The target was an MbcA/ParS/Xre antitoxin family protein, and the sequence shown may be one domain of it.

Target sequence: MRGQAVSAETSDIRIAPALRAVFNILQAWAIPVKDWGRLLGVSQPTVHRWKADPDAAERSHSADLLERLSYILGIYKALQILLPDARAADSWIRRPNAAPLFGGATPLQRILGGHVADLYEVRRWLDGQRGTA

Starting binder, the first parent: MIERLSEKTRKEREKEAMERIKALLLKFLRKEAKERGESGGDSEALIEKYEADLQYIFILMNR

Predicted starting complex, target first:
Amino acid sequence: MRGQAVSAETSDIRIAPALRAVFNILQAWAIPVKDWGRLLGVSQPTVHRWKADPDAAERSHSADLLERLSYILGIYKALQILLPDARAADSWIRRPNAAPLFGGATPLQRILGGHVADLYEVRRWLDGQRGTA
Amino acid sequence: MIERLSEKTRKEREKEAMERIKALLLKFLRKEAKERGESGGDSEALIEKYEADLQYIFILMNR
């Protein structure tokens, strides 16, 4: 048992680390910054503000953002598990995919639909490929 | 395009992948610190900060 370290303060989730990680993931996936707002459900001015200062997101984030960050991180995790080769893992989202979910389009085209459900469906599909998580 | 994972136990493959993910995330966090001018990347205090940041990332990643 921690002494007086209040569990609420130490268990509060800070999103800035996740946002920093996601920005680097989106760069590794070679997604143009102009598309990041659509993936995160925020305006492009907000993307640029958070790129300059991710801690700003701690005051004004939404449950929608938390969900989107979680799904993007989950997609990244699943890709690293399924595709040990870094080039394959980082390029997967931009490669045409014949699976019914993608219909010959790229997974990136799917998630640029801009709904949180688009991210959820891709994460769910990847998790189902090898029984991860 | 997704390769079949057949040669090692699923547990071993996932453990190896999680180690790789941790290393990649640490690389991202160190890069961010350098770009922001934070002092020396491997001081004990900075390492503790990275470990705390990783915990927050993992909570969301596994949620």

The structures and the effects on binding reported here were all computed by a prediction model, not measured, and real binding may differ.

## Candidate 1: R20W and Y56F

The first candidate changed Arg20, in the binder's first helix, to Trp and Tyr56, in its second helix, to Phe. Predicted affinity for the target after R20W and Y56F: reduced. The parent was kept. Arg20 had hydrogen-bonded to the backbone of the target's Gln80 and packed on its Pro84; Trp20 kept a hydrogen bond to Gln80 but lost Pro84. Tyr56 had packed on the target's Ile13, Arg14 and Pro17, and Phe56 no longer reached Pro17. The binder's Ile57 also lost its contact with the target's Ala21. The thinner packing probably contributed, though the two substitutions cannot be separated.

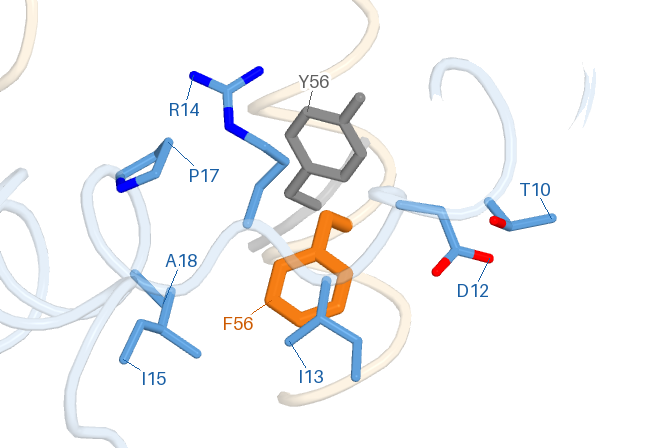
Y56F beside the target's Ile13, Arg14 and Pro17, with the old side chain in gray, the new one in orange and the target's residues in blue. Throughout, dashed lines are the polar contacts of just the one model drawn; the discussion ignores those that don't recur across predictions.

## Candidate 2: L5F and R36L

L5F lay in the binder's N-terminal loop and R36L towards the end of its first helix. The L5F and R36L variant's predicted affinity probably stayed level with that of the parent, which was retained. Leu5 had packed on the target's Leu82, whereas Phe5 made no steady contact. Arg36 had sat close to the target's Arg20, two like charges together; Leu36 only grazed Arg20 and Ala52. Elsewhere, the binder's Asp53 gained a salt bridge with the target's Arg14. Relief of the charge repulsion may have offset the contact lost at position 5.

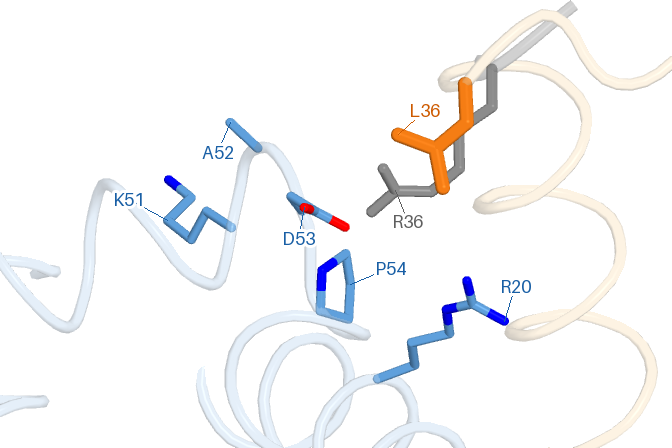
R36L near the target's Arg20, Lys51 and Ala52.

## Candidate 3: A17L and R20F

Both substitutions fell in the first helix, on the side facing the target's Lys77 to Pro84. Predicted annotation for A17L and R20F: strongly affinity-reducing. The parent stood. Ala17 had packed on the target's Ile81, and Leu17 touched both Lys77 and Ile81. Phe20 packed on Gln80 but lost Arg20's hydrogen bond to that residue's backbone, along with the packing on Pro84. Three neighbors in the binder also lost contacts: Glu14 with Ile81, Met18 with Lys77 and Ile21 with Gln80. The bulkier Leu17 may have disturbed the helix's fit, while Phe20 could not replace the polar bond.

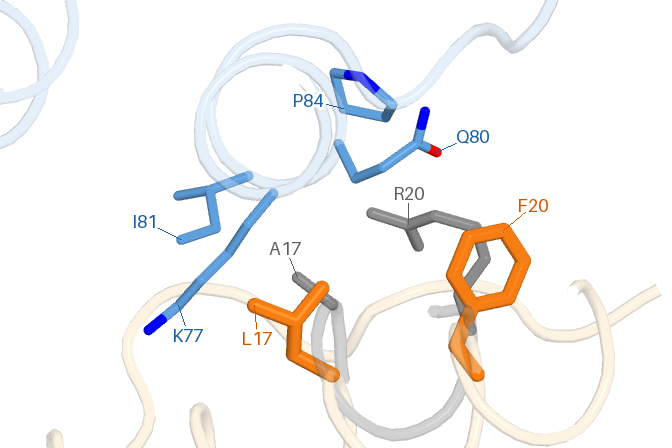
A17L and R20F against the target's Lys77, Gln80, Ile81 and Pro84.

## Candidate 4: I57M and I59W

This candidate altered two residues of the second helix. Introducing I57M and I59W into the binder decreased its predicted affinity for the target, and the parent was not replaced. Ile57 had packed on the target's Pro17, Ala21 and Leu73; Met57 packed on Pro17 and Ala18 instead. Ile59 had touched the target's Ile13, but Trp59 found no steady contact. The binder's Glu35 gained a salt bridge with the target's Arg20, while Glu32 lost its hydrogen bond to Asn24. Poorer filling of the apolar site around Ala21 and Leu73 is a plausible reason, although I59W may have shared in the loss.

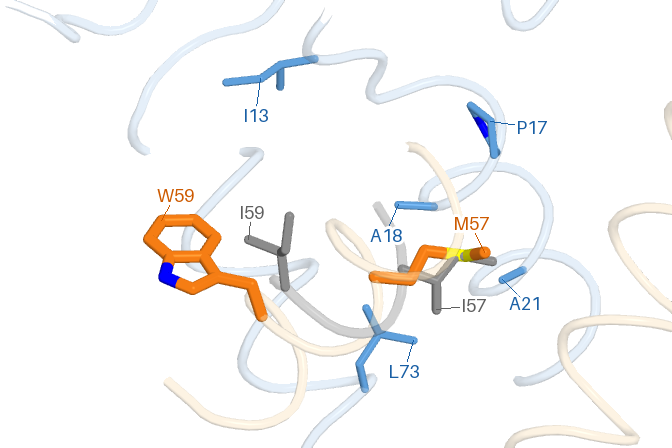
I57M and I59W near the target's Ile13, Pro17, Ala21 and Leu73.

## Candidate 5: R4K and L60I

R4K was in the N-terminal loop and L60I near the end of the second helix. When R4K and L60I were modeled, the complex with the target was predicted to be essentially unaffected, so the parent remained in place. Neither Arg4 nor Lys4 made a steady contact. Residue 60 kept the hydrogen bond from its backbone to the target's Ser70, and Ile60 packed more widely, on Ile15, Ala18, Leu66, Leu69, Ser70 and Leu73. The contacts do not explain why this broader packing brought no predicted gain.

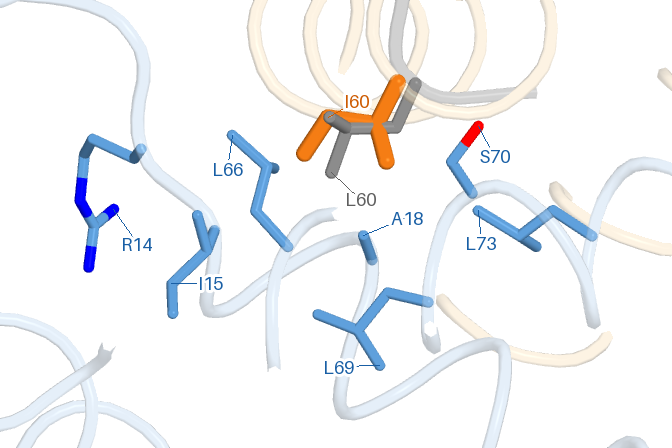
L60I in the target's pocket lined by Ile15, Ala18, Leu66, Leu69 and Leu73.

## Candidate 6: A17N and F58L

Position 17 was changed again, now to Asn, together with Phe58 of the second helix. Predicted affinity for the target after A17N and F58L: improved. This candidate became the new parent. Asn17 packed on the target's Ile81 just as Ala17 had, and residue 58 made no steady contact before or after. The binder's Ile21 gained Ile81 and its Leu24 gained Gln80, while Glu14 lost Ile81 and Arg20 lost Pro84. This exchange does not clearly account for the improvement, and neither substitution can be credited alone.

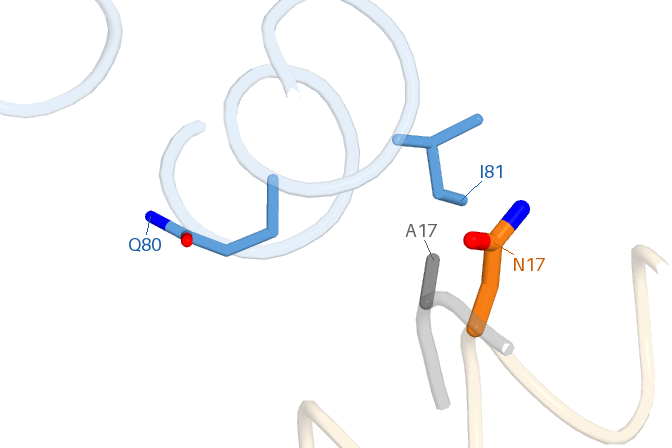
A17N beside the target's Gln80 and Ile81.

## Candidate 7: F28L and R36M

Both substitutions lay in the first helix. The F28L and R36M variant's predicted affinity probably sank below that of the parent, which was kept. In this parent, Phe28 packed on the target's Asn24, Ile25 and Tyr76; Leu28 held only Asn24. Arg36 hydrogen-bonded to the backbone of Lys51 and Ala52 and packed on Pro54, all of which Met36 lost. A smaller, non-aromatic side chain at 28 and an uncharged one at 36 probably each left part of the target uncovered.

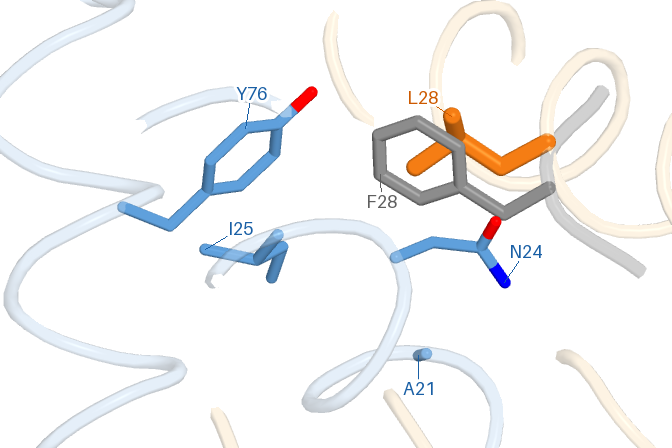
F28L near the target's Asn24, Ile25 and Tyr76.

## Candidate 8: R10D, L29F, K49R and I57V

R10D and L29F were in the first helix, K49R and I57V in the second. Predicted annotation for the four together: affinity-enhancing. They were carried forward as the new parent. Leu29 had only brushed the target's Pro17 and Arg20, whereas Phe29 packed on both and on Ala21. Arg49 stayed close to the like-charged Arg14 and Arg20 but formed a salt bridge with Asp55. Val57 kept Ile57's contacts with Pro17, Ala21 and Leu73. Asp10 made no steady contact, though the binder's Glu14 gained a salt bridge with Arg130. Added apolar packing and paired charges probably helped, in proportions that cannot be assigned.

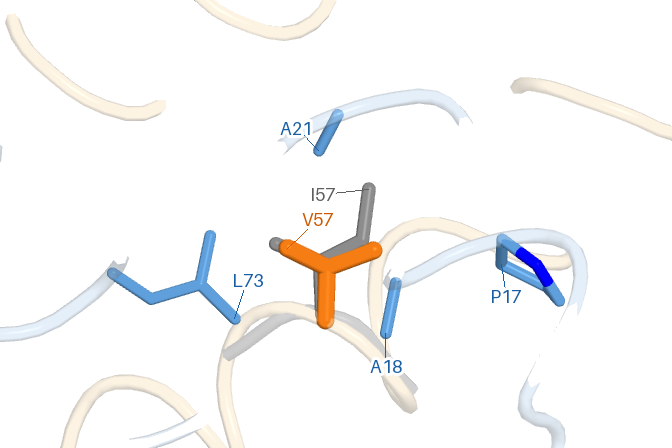
I57V against the target's Pro17, Ala21 and Leu73.

## Candidate 9: I21W and F28L

F28L returned in the new parent, this time beside I21W, one helical turn earlier. Introducing I21W and F28L into the binder greatly decreased its predicted affinity for the target; the parent was unchanged. Ile21 had packed on the target's Lys77, Gln80 and Ile81, and Trp21 lost Ile81. Residue 28 held Asn24 either way. The binder also lost Glu14's salt bridge with Arg130, Met18's packing on Lys77 and Tyr50's on Arg20. The large Trp21 may have displaced its neighbors, but the share due to F28L is unknown.

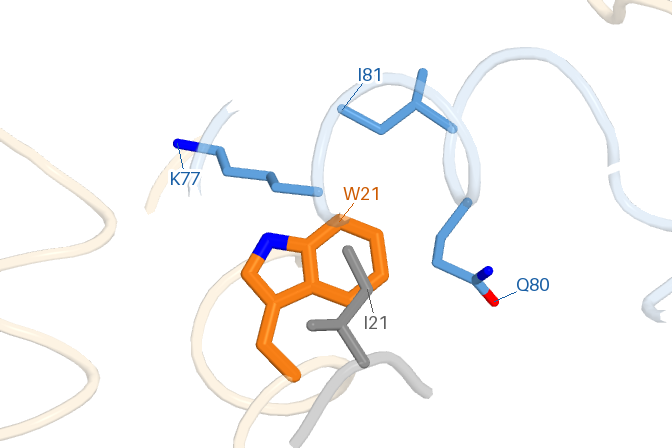
I21W beside the target's Lys77, Gln80 and Ile81.

## Candidate 10: I21V, R49P, I59F and M61Y

One substitution fell in the first helix and three in the second. When I21V, R49P, I59F and M61Y were modeled, the complex with the target was predicted to be strongly destabilized, and the parent was retained. The model could not place this binder reliably, so no new contacts can be described. At stake were Ile21's packing, Arg49's salt bridge with the target's Asp55, and Met61's packing on Leu73 and Lys77 with its backbone hydrogen bond to Arg123. Ile59 had no steady contact. Proline disfavors helices, so R49P is a likely contributor, though not an isolated one.

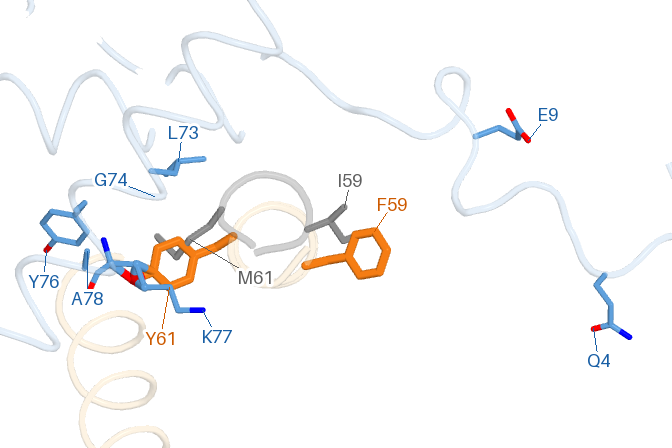
M61Y and I59F near the target's Leu73, Tyr76 and Lys77.

## Candidate 11: I2F and F28W

I2F was in the N-terminal loop, and F28W placed a larger aromatic ring in the first helix. Predicted affinity for the target after I2F and F28W: unchanged. The parent stayed. Residue 2 made no steady contact in either form. Phe28 had packed on the target's Asn24, and Trp28 added Ile25 and Tyr76. The binder's Tyr56 and Ile59 both gained Ile13. Why these extra contacts gave no predicted benefit is not evident.

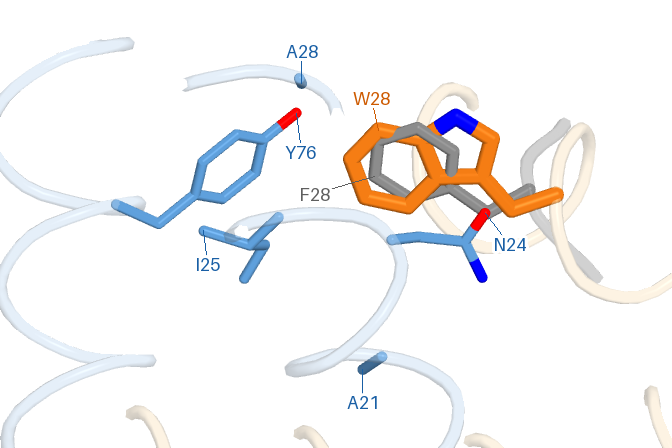
F28W near the target's Asn24, Ile25 and Tyr76.

## Candidate 12: I2F and K31R

I2F was combined here with K31R, a like-for-like charge substitution in the first helix. The I2F and K31R variant's predicted affinity probably stayed level with that of the parent, which was kept. Neither position made a steady contact with the target before or after, which fits the absence of an effect.

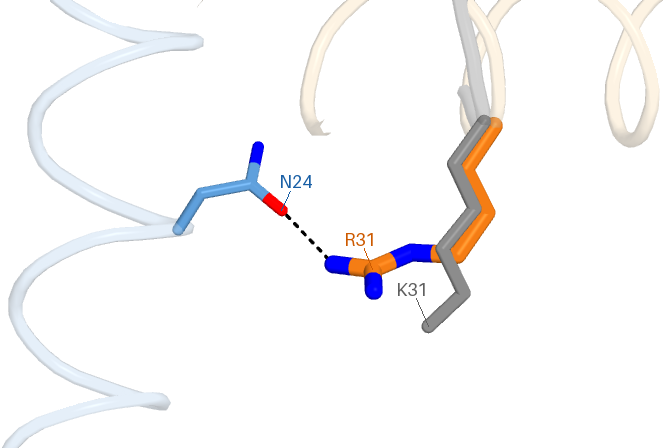
K31R, with the target's Asn24 as the nearest residue drawn.

## Candidate 13: N17Q, R20Q, R36I and M61Q

Three residues of the first helix and one of the second were replaced. Predicted annotation for N17Q, R20Q, R36I and M61Q: strongly affinity-reducing. The parent was not replaced. No dependable position for the binder emerged. The parent's Asn17 had packed on the target's Ile81, Arg20 had bonded to the backbone of Gln80, Arg36 had lightly touched Lys51, Ala52 and Pro54, and Met61 had packed on Leu73 and Lys77. Losing Arg20's charge and putting a polar Gln61 against Leu73 may both have hurt.

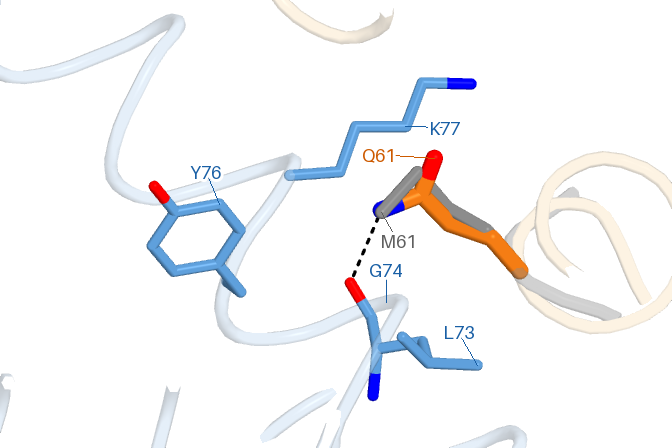
M61Q near the target's Leu73, Tyr76 and Lys77.

## Candidate 14: L24F, F29W, V57K and R63E

These substitutions touched both helices and the C-terminal loop. Introducing L24F, F29W, V57K and R63E into the binder greatly decreased its predicted affinity for the target, leaving the parent in place. Again the binder could not be positioned with confidence. Leu24 had packed on the target's Gln80, Phe29 on Pro17, Arg20 and Ala21, and Val57 on Pro17, Ala21 and Leu73; Arg63 had made only faint contacts. V57K would set a positive charge in an apolar site, a probable but unisolated cause.

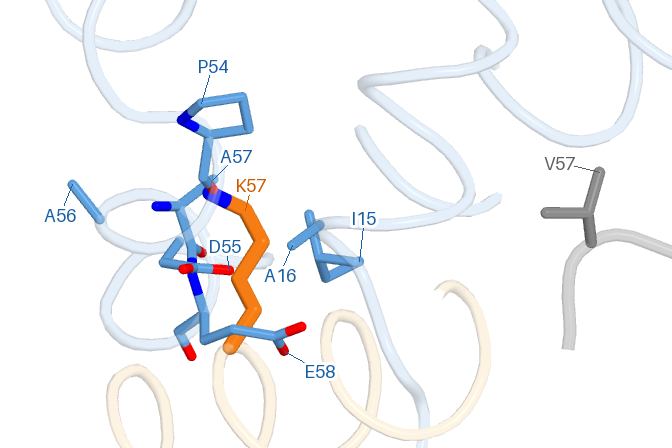
V57K, with the variant laid onto the earlier design's pose, near the target's Ile15, Pro54 and Asp55.

## Candidate 15: N17A and F28W

N17A restored the original Ala17, and F28W was tried again without I2F. When N17A and F28W were modeled, the complex with the target was predicted to be stabilized, and this candidate became the parent. Ala17 packed on the target's Gln80 and Ile81, where Asn17 had reached only Ile81. Trp28 added Ile25 to Asn24. The binder's Asp10 gained a salt bridge with Arg130, while Leu60 and Met61 lost their backbone hydrogen bonds to Ser70 and Arg123. The new charge pair may have helped; the pair of substitutions must share the credit.

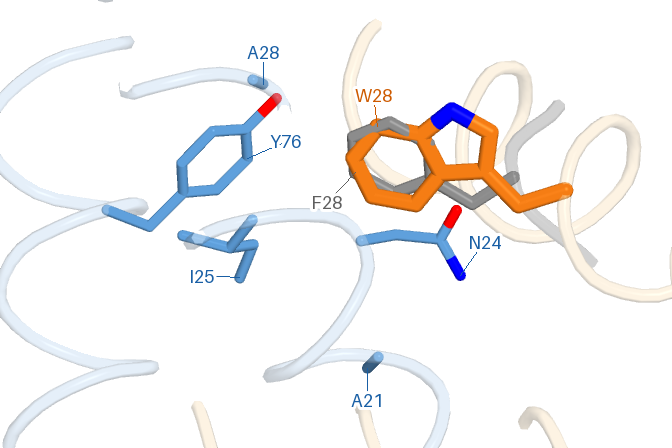
F28W beside the target's Asn24, Ile25 and Tyr76.

## Candidate 16: E14D and I21L

Both were conservative substitutions in the first helix. Predicted affinity for the target after E14D and I21L: reduced. The parent was retained. Glu14 had packed on the target's Lys77 and Ile81 and formed salt bridges with Lys77 and Arg130; Asp14 merely skimmed Ile81 and Arg130. Leu21 kept Tyr76 and Lys77 but lost Gln80, and the binder's Asp10 lost its salt bridge with Arg130. Asp is shorter than Glu, which probably explains the lost reach at 14.

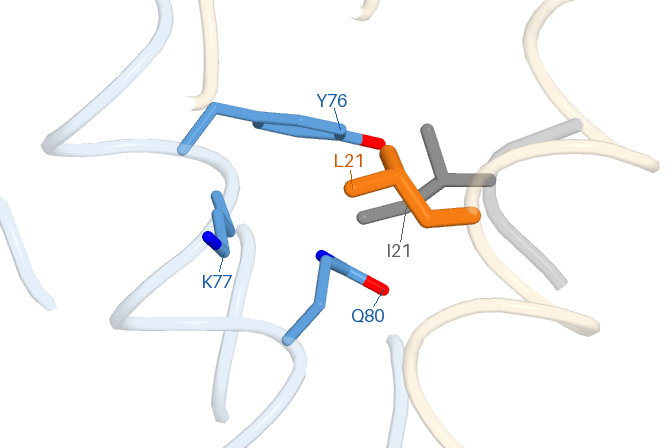
I21L against the target's Tyr76, Lys77 and Gln80.

## Candidate 17: D42G and R63L

D42G lay in the loop between the helices and R63L at the binder's C-terminus. The D42G and R63L variant's predicted affinity probably stayed level with that of the parent, which was kept. Residue 42 made no steady contact in either form. Arg63 had faintly touched the target's Ile13, Leu66 and Arg123, and Leu63 was just as loosely held, near Met1, Ser70 and Arg123. Such marginal contacts fit the flat outcome.

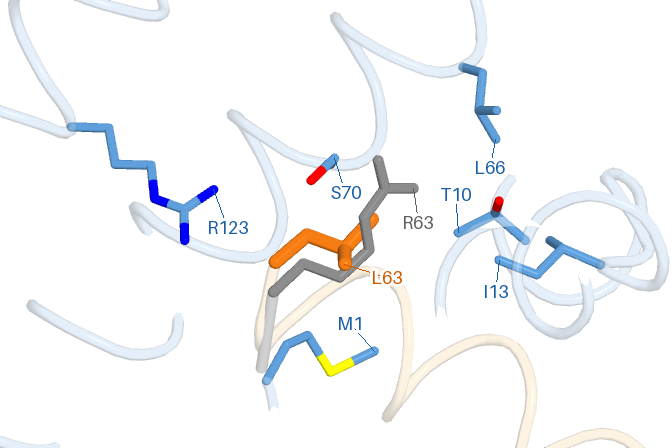
R63L near the target's Ile13, Ser70 and Arg123.

## The final design

The candidate carrying N17A and F28W remained the overall best, with a predicted affinity far above that of the starting binder.

Final binder: MIERLSEKTDKEREKEAMERIKALLLKWFRKEAKERGESGGDSEALIERYEADLQYVLILMNR

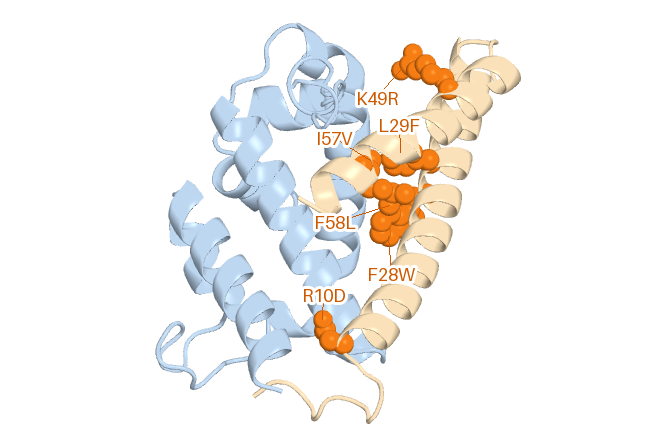
The whole final complex, with the target in pale blue, the binder in pale orange and the side chains that differ from the start as orange spheres.

## What this target wants from a binder

The predictions favored a two-helix binder with an apolar core and charged residues around it. Against the target's Pro17, Ala21 and Leu73, they favored Phe29 and a branched Val or Ile at 57; Met57 and Lys57 appeared only in weaker candidates. Leu60 and Met61 extended this surface. Ile60 was tolerated, whereas Tyr61 and Gln61 occurred only in candidates that failed badly alongside other changes.

Along the target's Tyr76 to Ile81, Ile21 was best left alone, since Trp, Val and Leu all accompanied losses. Position 17 accepted Ala or Asn, but Leu and Gln came with large losses. An aromatic residue suited position 28: Trp was neutral in one pairing and part of an improvement in another, while Leu appeared in two losing pairs.

Charge needed matching. Arg20, bonded to the backbone of the target's Gln80, was never replaced without a predicted loss. Glu14 and Asp10 suited the basic Lys77 and Arg130, and Arg49 suited Asp55. Arg36 was useful where it reached the backbone of Lys51 and Ala52, though Leu36 was neutral in the first parent, which lacked that bond.

The things to avoid, on these predictions, are proline within the second helix, charge facing the apolar site, and oversized side chains at 17 or 21. Most of these substitutions were made in combination, so the lessons for single positions remain tentative. Changes at 2, 4, 31, 42 and 63 without strong contacts mostly had little predicted effect, which makes such positions poor places to seek large gains.